Designing a nanobody against Dictyostelium VPS28

The target is the N-terminal domain of vacuolar protein sorting-associated protein 28 (VPS28) from Dictyostelium discoideum: KSQNSFQNIKEVKLFNNNIEREMYENLAELYSIIKVTEHLEKAYIRDDVSPKDYTTACSKLIAQFKSSQTLLKDQVSNVGQFMKDYDLNCKAAFDRLVIKGFPSTLEH

The starting nanobody, numbered sequentially along its chain: EVQLVESGGGLVKPGGSLRLSCAASGFTFSKNFNFWFRQAPGKEREFVSAILTKGSTEYADSVKGRFTISRDNAKNSLYLQMNSLRAEDTAVYYCVTLSLSSGPAGIYWGQGTLVTVSS

Co-folded model of the target and the binder:
Amino acid sequence: KSQNSFQNIKEVKLFNNNIEREMYENLAELYSIIKVTEHLEKAYIRDDVSPKDYTTACSKLIAQFKSSQTLLKDQVSNVGQFMKDYDLNCKAAFDRLVIKGFPSTLEH
Amino acid sequence: EVQLVESGGGLVKPGGSLRLSCAASGFTFSKNFNFWFRQAPGKEREFVSAILTKGSTEYADSVKGRFTISRDNAKNSLYLQMNSLRAEDTAVYYCVTLSLSSGPAGIYWGQGTLVTVSS
């Protein structure tokens, strides 16, 4: 039996590990962005953050969300399903990030 | 530049306690929303706890009554006191901040600290 089969298994395993780790980190980022956005939206409704601070933070979160979607377009085709799979009950974040795509302060 | 560094992780037996710390540079914890997330081996990241600018706190159901988030504004430090630890608490714990009003806006993460709960 050749040692080439052991080298091939090792090389495939290393390649899969790197790709899997990058995907895993990207999925974790998406989870965090959604959850953090939910807290920001609720805080704004409760008047616990100024409109200026909210707008700036929300705009950045939306930009980070869009970047995360691009990285994950082959793995996450439906953000709503991702949220169900991860037990993310984040209705305000879904409306903000997926439906509207801009901060509520800019709806005027 | 925003940097977050977690510390305090380690090996502990079930029922034990640990206190995690997060030090920040480039912003002030009291001016931002602050979070702990965790990620168990082979699983996706999950929310653990939050403390907001006015001090209100939130916890995942799985940790309520056992974990306490706090911050020390004088030391600009964020903490997670973890009591009554269980095997299912084994994870890498991440300090996460939504920067609102000082420094660059957006969400930032630390590199994490490993907590292992094993007999």

All structures and binding effects described here come from computation, not from experiment.

Step 1. What does Thr53→Val, in the nanobody's CDR2, do to the starting design?

Prediction: The mutant is expected to be a much weaker binder. Thr53 only grazes target Asp48, and valine, with a methyl in place of the hydroxyl, keeps no lasting contact. Binder Glu58 gains a salt bridge to target Arg46, but farther away binder Ile107 loses target Ser32 and Gln64, and binder Trp109 loses target Glu29. The small local change does not explain so large a drop. The starting design remains the current lead.

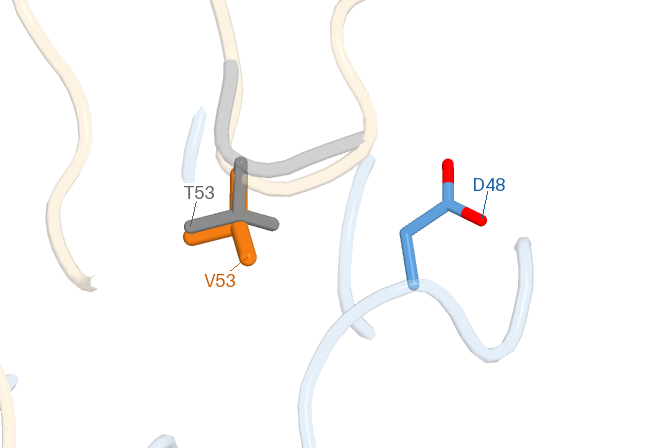
Thr53→Val beside target Asp48, with the old side chain in gray, the new one in orange and the target in blue. The close-ups each come from a single predicted structure, whose polar contacts are dashed; only those that persist from model to model count as bonds in the text.

Step 2. How does the CDR2 pair Thr53→Pro/Glu58→Asp fare?

Prediction: A slightly stronger binder is expected. Pro53 lies lightly against target Val49, and the shorter Asp58 preserves the hydrogen bond to target His39. Binder Phe33, Ala50 and Leu100 gain packing on target Val49, His39 and Asp53, respectively, while binder Ile107 loses some. Proline may steady the loop, but neither mutation can be credited alone. Both are carried forward in the current lead.

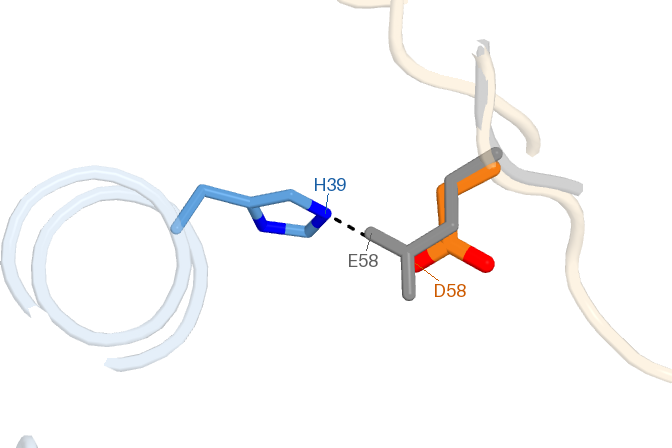
Glu58→Asp with target His39.

Step 3. What happens with Phe29→Leu/Leu52→Ser, in CDR1 and CDR2?

Prediction: This design is expected to bind far more weakly. Ser52 replaces leucine's faint contacts with target His39, Ala43 and Arg46 by a hydrogen bond to target Asp48, and binder Phe33 loses target His39 and Val49. Neither residue at binder position 29 holds onto the target. Phenylalanine there commonly supports CDR1 from within, so the loop may be disturbed, though this step cannot separate the mutations. Both are dropped.

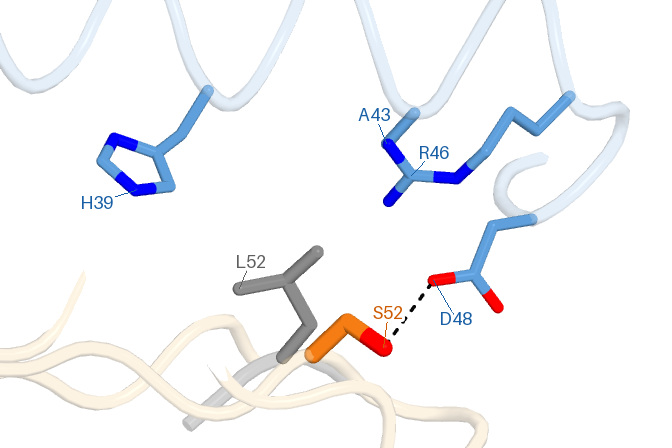
Leu52→Ser among target His39, Ala43, Arg46 and Asp48.

Step 4. What comes of Lys54→Asn/Ser101→Tyr, in CDR2 and CDR3?

Prediction: The result is expected to be a much weaker binder. In the current lead, Lys54 rests against target Asp48 and forms a salt bridge with it, while Ser101 just reaches target Asp53. The mutant cannot be placed reliably on the target, so its contacts are unknown. The lost charge, the added bulk or both could be responsible, and neither mutation is kept.

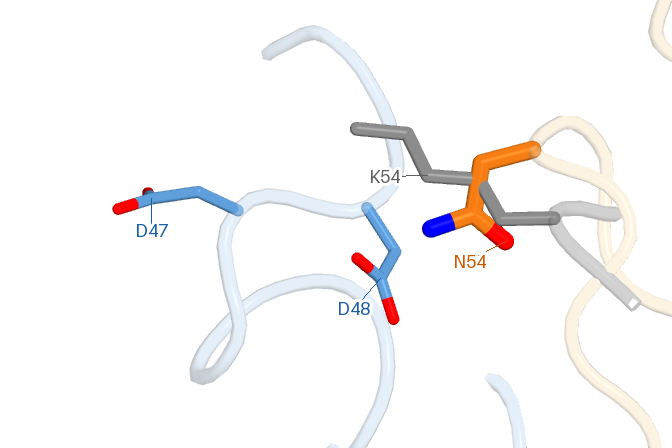
Lys54→Asn near target Asp47 and Asp48.

Step 5. What is the effect of Ala105→Val in CDR3?

Prediction: Valine is expected to make a stronger binder. Alanine only skims target Thr56 and Lys60, whereas valine sits against target Thr56 and Ala57. Its two extra methyl groups probably fill space along this helix, burying more nonpolar surface without requiring a hydrogen-bond partner. Val105 joins the current lead.

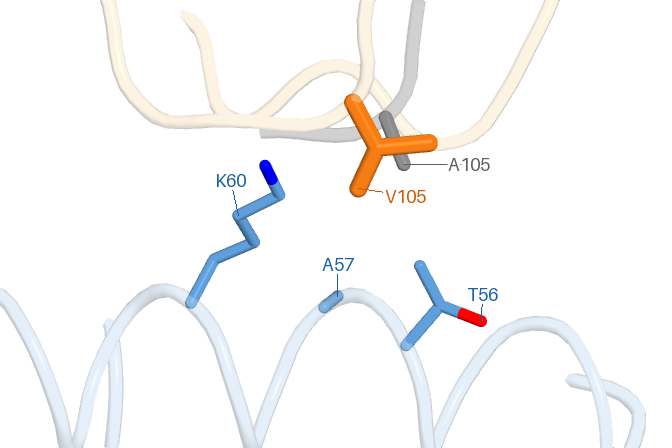
Ala105→Val facing target Thr56, Ala57 and Lys60.

Step 6. How does the design respond to Phe33→Asn in CDR1?

Prediction: It is expected to become a far weaker binder. The phenyl ring covers target His39, Leu40, Ala43 and Val49, a largely nonpolar patch. Asparagine instead hydrogen-bonds to the backbone of target His39. The nanobody shifts, and its Phe37 and Leu98 lose target Val36 and Ala57, respectively. A polar bond seems a poor substitute for covering this patch, and the mutation is discarded.

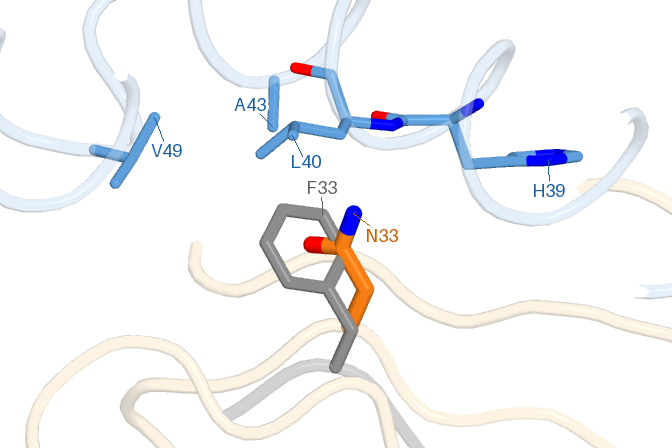
Phe33→Asn with target His39, Leu40, Ala43 and Val49.

Step 7. What about Phe33→Ile at the same position?

Prediction: This version is expected to be a stronger binder. Isoleucine keeps the packing on target His39 and Leu40, though not on Ala43 or Val49. The nanobody shifts here too, bringing its Leu52 against target Ala43 and its Pro53 against target Asp48, while its Lys54 hydrogen-bonds to the backbone of target Asp47. A smaller side chain that is still hydrophobic may let CDR2 settle closer. The current lead takes on Ile33.

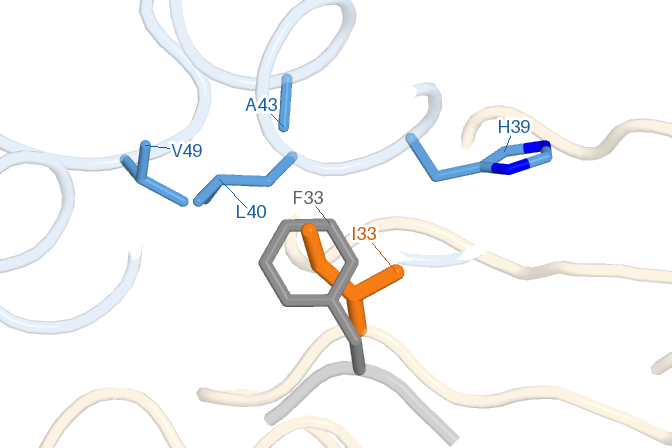
Phe33→Ile with target His39, Leu40, Ala43 and Val49.

Step 8. What follows from Leu52→Arg/Ile107→Asn, in CDR2 and CDR3?

Prediction: Much weaker binding is expected. Arg52 still meets target Ala43 and adds a salt bridge to target Asp48, but it also brings positive charge close to target Arg46. Asn107 gives up the target's hydrophobic Ile33, Val36 and Leu61 for Ser32, and the nanobody moves. Charge repulsion and lost hydrophobic burial are both plausible causes. The current lead is unchanged.

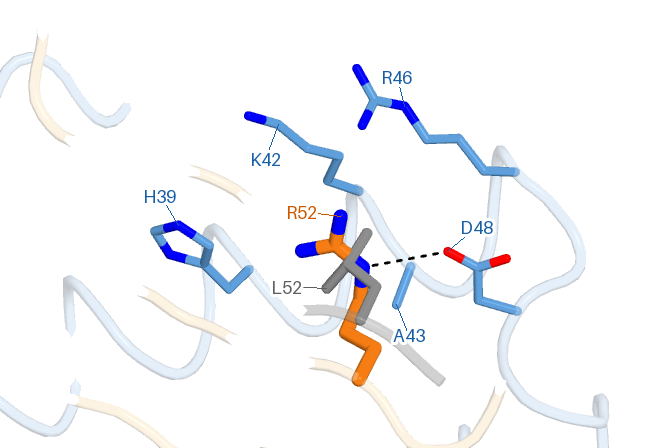
Leu52→Arg among target His39, Lys42, Ala43, Arg46 and Asp48.

Step 9. What does Ser102→Ile do in CDR3?

Prediction: The mutant is expected to bind about as well as the current lead. Neither serine nor isoleucine stays in contact with the target, so the added hydrophobic surface apparently has nothing to cover. Ser102 is retained.

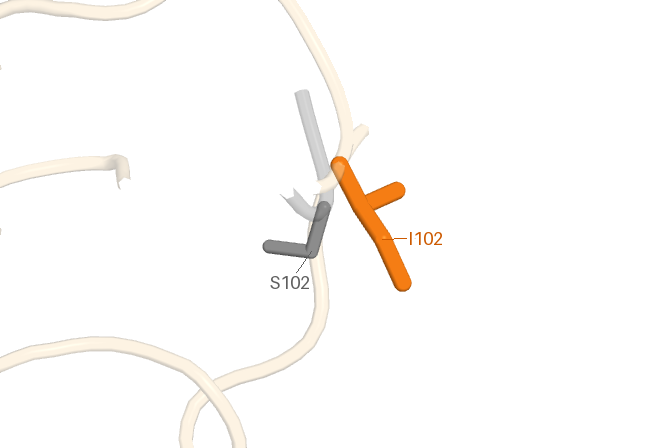
Ser102→Ile, with no target residue near enough to draw.

Step 10. How does Leu52→Ser, in CDR2, fare by itself?

Prediction: A binder of similar strength is expected. Packing on target Ala43 gives way to a hydrogen bond with target Asp48, seemingly an even trade. This casts suspicion on Phe29→Leu in step 3, although the current lead has changed since then. Leu52 stays.

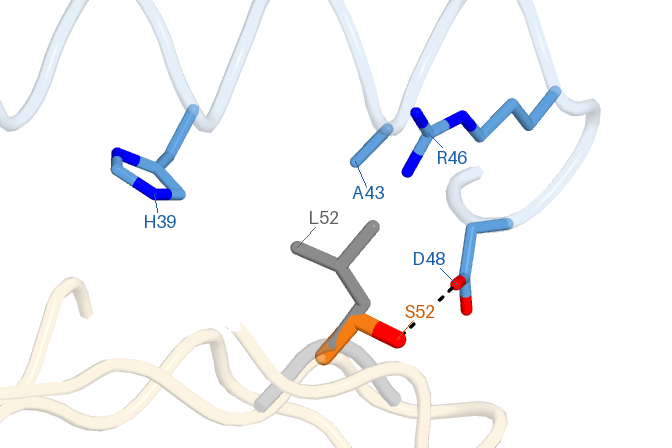
Leu52→Ser with target His39, Ala43, Arg46 and Asp48.

Step 11. What if Pro53→Thr restores the original residue at this CDR2 position?

Prediction: Binding is expected to stay about the same. Proline leans on target Asp48, whereas threonine hydrogen-bonds to that residue's backbone. Next door, binder Lys54 loses its hydrogen bonds to target Asp47 and Asp48, so the gains and losses may cancel. The current lead keeps Pro53.

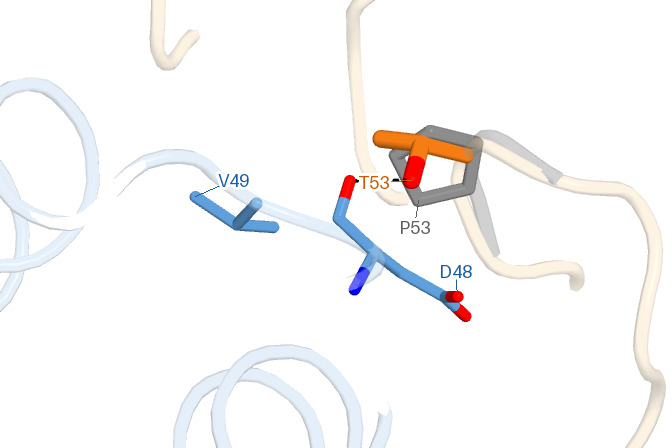
Pro53→Thr near target Asp48 and Val49, with the old binder laid onto the new pose.

Step 12. And how does Pro53→Asn compare?

Prediction: Asparagine is expected to give a weaker binder. It both touches target Asp48 and bonds to its backbone, while binder Lys54 again loses its hydrogen bonds to the target loop. Threonine causes that same loss without a penalty, so these contacts do not explain the difference. The mutation is set aside.

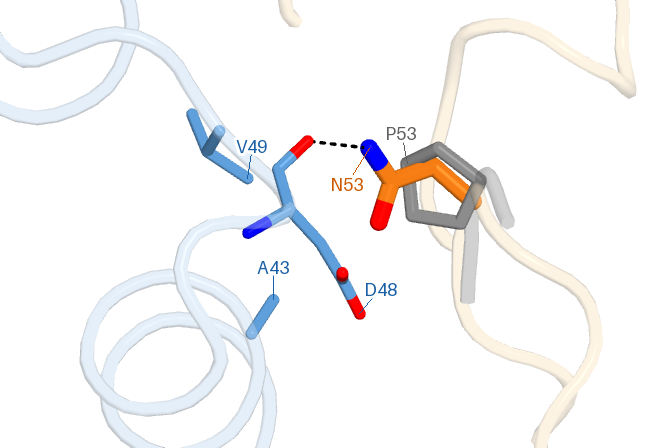
Pro53→Asn beside target Ala43, Asp48 and Val49.

Step 13. What is the result of Asp58→Tyr in CDR2?

Prediction: The design is expected to be a comparable binder. Aspartate makes a hydrogen bond to target His39 and a salt bridge to target Lys42, and tyrosine lies against the same two residues. Contact with its broad ring appears to make up for the lost polar interactions. Asp58 remains in place.

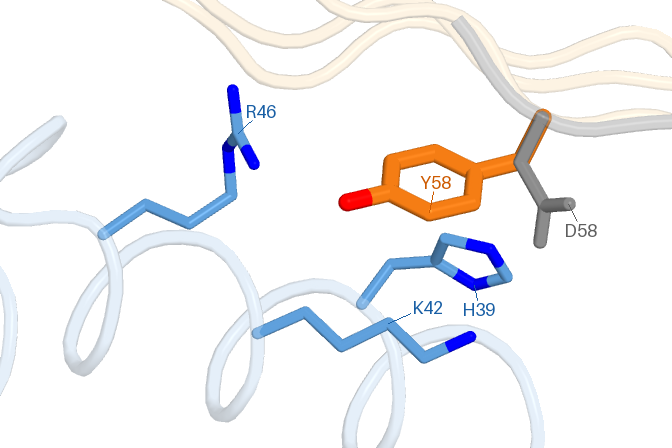
Asp58→Tyr facing target His39, Lys42 and Arg46.

Step 14. Where does the CDR3 pair Ser102→Ile/Pro104→Leu leave the design?

Prediction: It is expected to be neither noticeably stronger nor weaker as a binder. Neither position engages the target consistently, before or after. Hydrogen bonds to target Tyr24 appear from the binder's framework residues Gln39, Lys43 and Glu44, but bring no evident benefit. The pair is not carried forward.

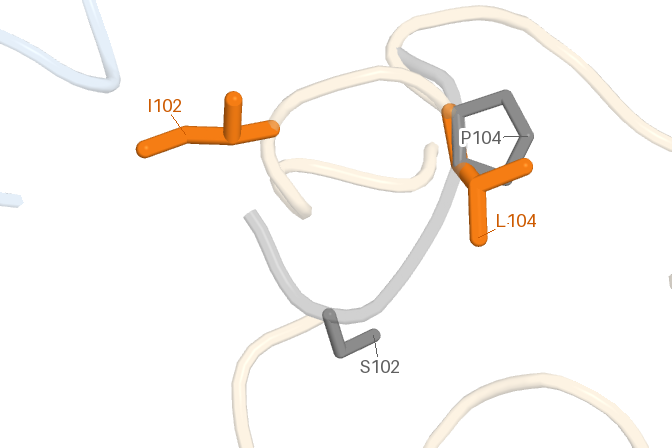
Ser102→Ile/Pro104→Leu, with the old binder laid onto the new pose and no target residue close enough to show.

Step 15. What do Leu52→Glu/Lys54→Arg do together in CDR2?

Prediction: They are expected to make a slightly weaker binder. Glu52 stays against target Ala43 and forms a salt bridge with target Arg46, but sits near the negative target Asp48. Arg54 preserves lysine's contacts and adds a salt bridge to that aspartate. This mirrors step 8: either charge at binder position 52 finds both a partner and a like charge. That may be the cost here, though neither mutation is isolated. Both are left behind.

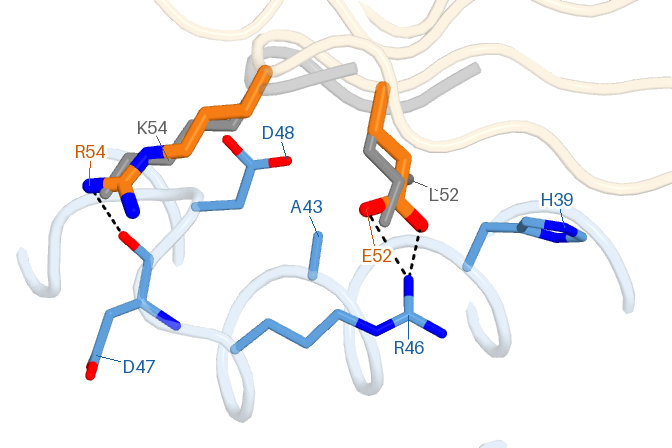
Leu52→Glu/Lys54→Arg among target His39, Ala43, Arg46, Asp47 and Asp48.

Step 16. How does Lys54→His, in CDR2, affect binding?

Prediction: An about equally strong binder is expected. Histidine keeps the packing on target Asp48 and the bond to it from the binder's backbone. It exchanges lysine's hydrogen bond to the backbone of target Asp47 for another to Asp48, suggesting that this acidic loop accepts more than one kind of donor. Lys54 is kept.

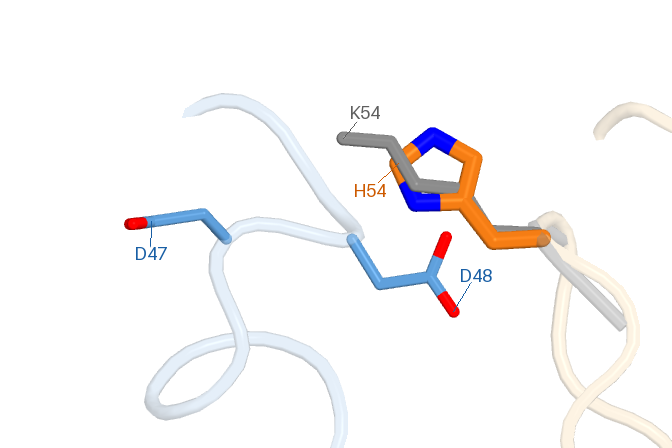
Lys54→His beside target Asp47 and Asp48.

Step 17. What happens when Pro53→Thr/Val105→Ala restores two starting residues, in CDR2 and CDR3?

Prediction: The double mutant is expected to be a far weaker binder. Thr53 bonds to the backbone of target Asp48, as in step 11. Ala105 still reaches target Thr56, but lacks valine's packing on target Ala57 and the hydrogen bond that valine's backbone now makes to target Lys60. Since Pro53→Thr alone changes little in this same lead, losing valine is the likely cause. The current lead stands.

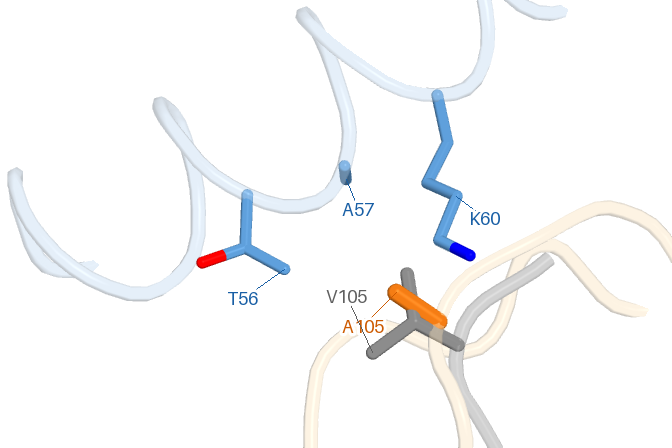
Val105→Ala with target Thr56, Ala57 and Lys60.

Step 18. What does Ile107→Trp bring to CDR3?

Prediction: A much weaker binder is expected. Isoleucine nestles against the target's Ile33, Val36 and Leu61. Tryptophan keeps the first two, loses Leu61 and spreads onto the target's polar Gln3, Glu29, Ser32 and Gln64, with hydrogen bonds to both glutamines. Binder Val105 also loses its backbone bond to target Lys60. The ring may be too large to seat properly, however widely it reaches. Ile107 is retained.

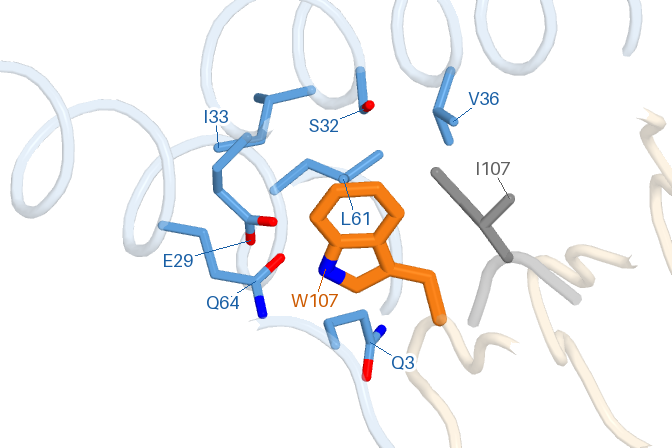
Ile107→Trp among target Gln3, Glu29, Ser32, Ile33, Val36, Leu61 and Gln64.

Step 19. How does Pro104→Leu, in CDR3, fare by itself?

Prediction: Binding strength is expected to be essentially unchanged. Like proline, leucine finds no stable contact with the target. Binder Leu52 and Leu100 pick up packing on target Arg46 and Asp53, respectively, without a clear payoff. The mutation is not adopted.

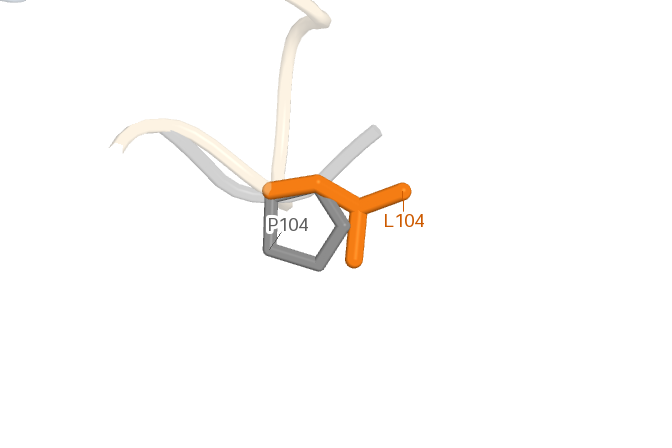
Pro104→Leu, with no target residue within drawing distance.

The best design overall is the lead from step 7, which carries Phe33→Ile/Thr53→Pro/Glu58→Asp/Ala105→Val. It is expected to be a much stronger binder than the starting nanobody, and its interface is modelled with confidence.

Its sequence: EVQLVESGGGLVKPGGSLRLSCAASGFTFSKNINFWFRQAPGKEREFVSAILPKGSTDYADSVKGRFTISRDNAKNSLYLQMNSLRAEDTAVYYCVTLSLSSGPVGIYWGQGTLVTVSS

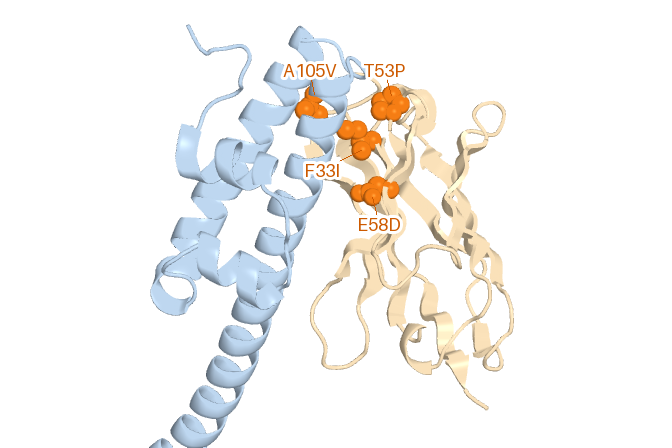
The whole final complex, with the target in pale blue, the binder in pale orange and the side chains that differ from the start as orange spheres.

Against this target, the predictions favor medium-sized, branched hydrophobic side chains facing the helices. Binder Ile33 covers target His39 and Leu40, binder Val105 covers target Thr56 and Ala57, and binder Ile107 covers target Ile33, Val36 and Leu61. Around them, binder Phe35, Phe37, Phe47 and Leu98 spread over the target helix from Tyr31 to Leu40, although no step tests their contribution.

In CDR2, the predictions allow more choice. Position 52 accepts uncharged leucine or serine, and position 53 accepts proline or threonine. Lysine or histidine at 54 can hydrogen-bond to the target's acidic loop, and aspartate or tyrosine at 58 can meet target His39 and Lys42. Larger hydrophobic residues at CDR3 positions 102 and 104 offer no predicted gain.

The binder changes that the predictions disfavor are polar asparagine at 33, small alanine at 105, bulky tryptophan at 107, and valine or asparagine at 53. A charge at 52, asparagine at 54 or 107, tyrosine at 101 and leucine at 29 also call for caution, though each is tried only alongside another mutation. Overall, the predictions reward a close hydrophobic fit more reliably than added hydrogen bonds or salt bridges.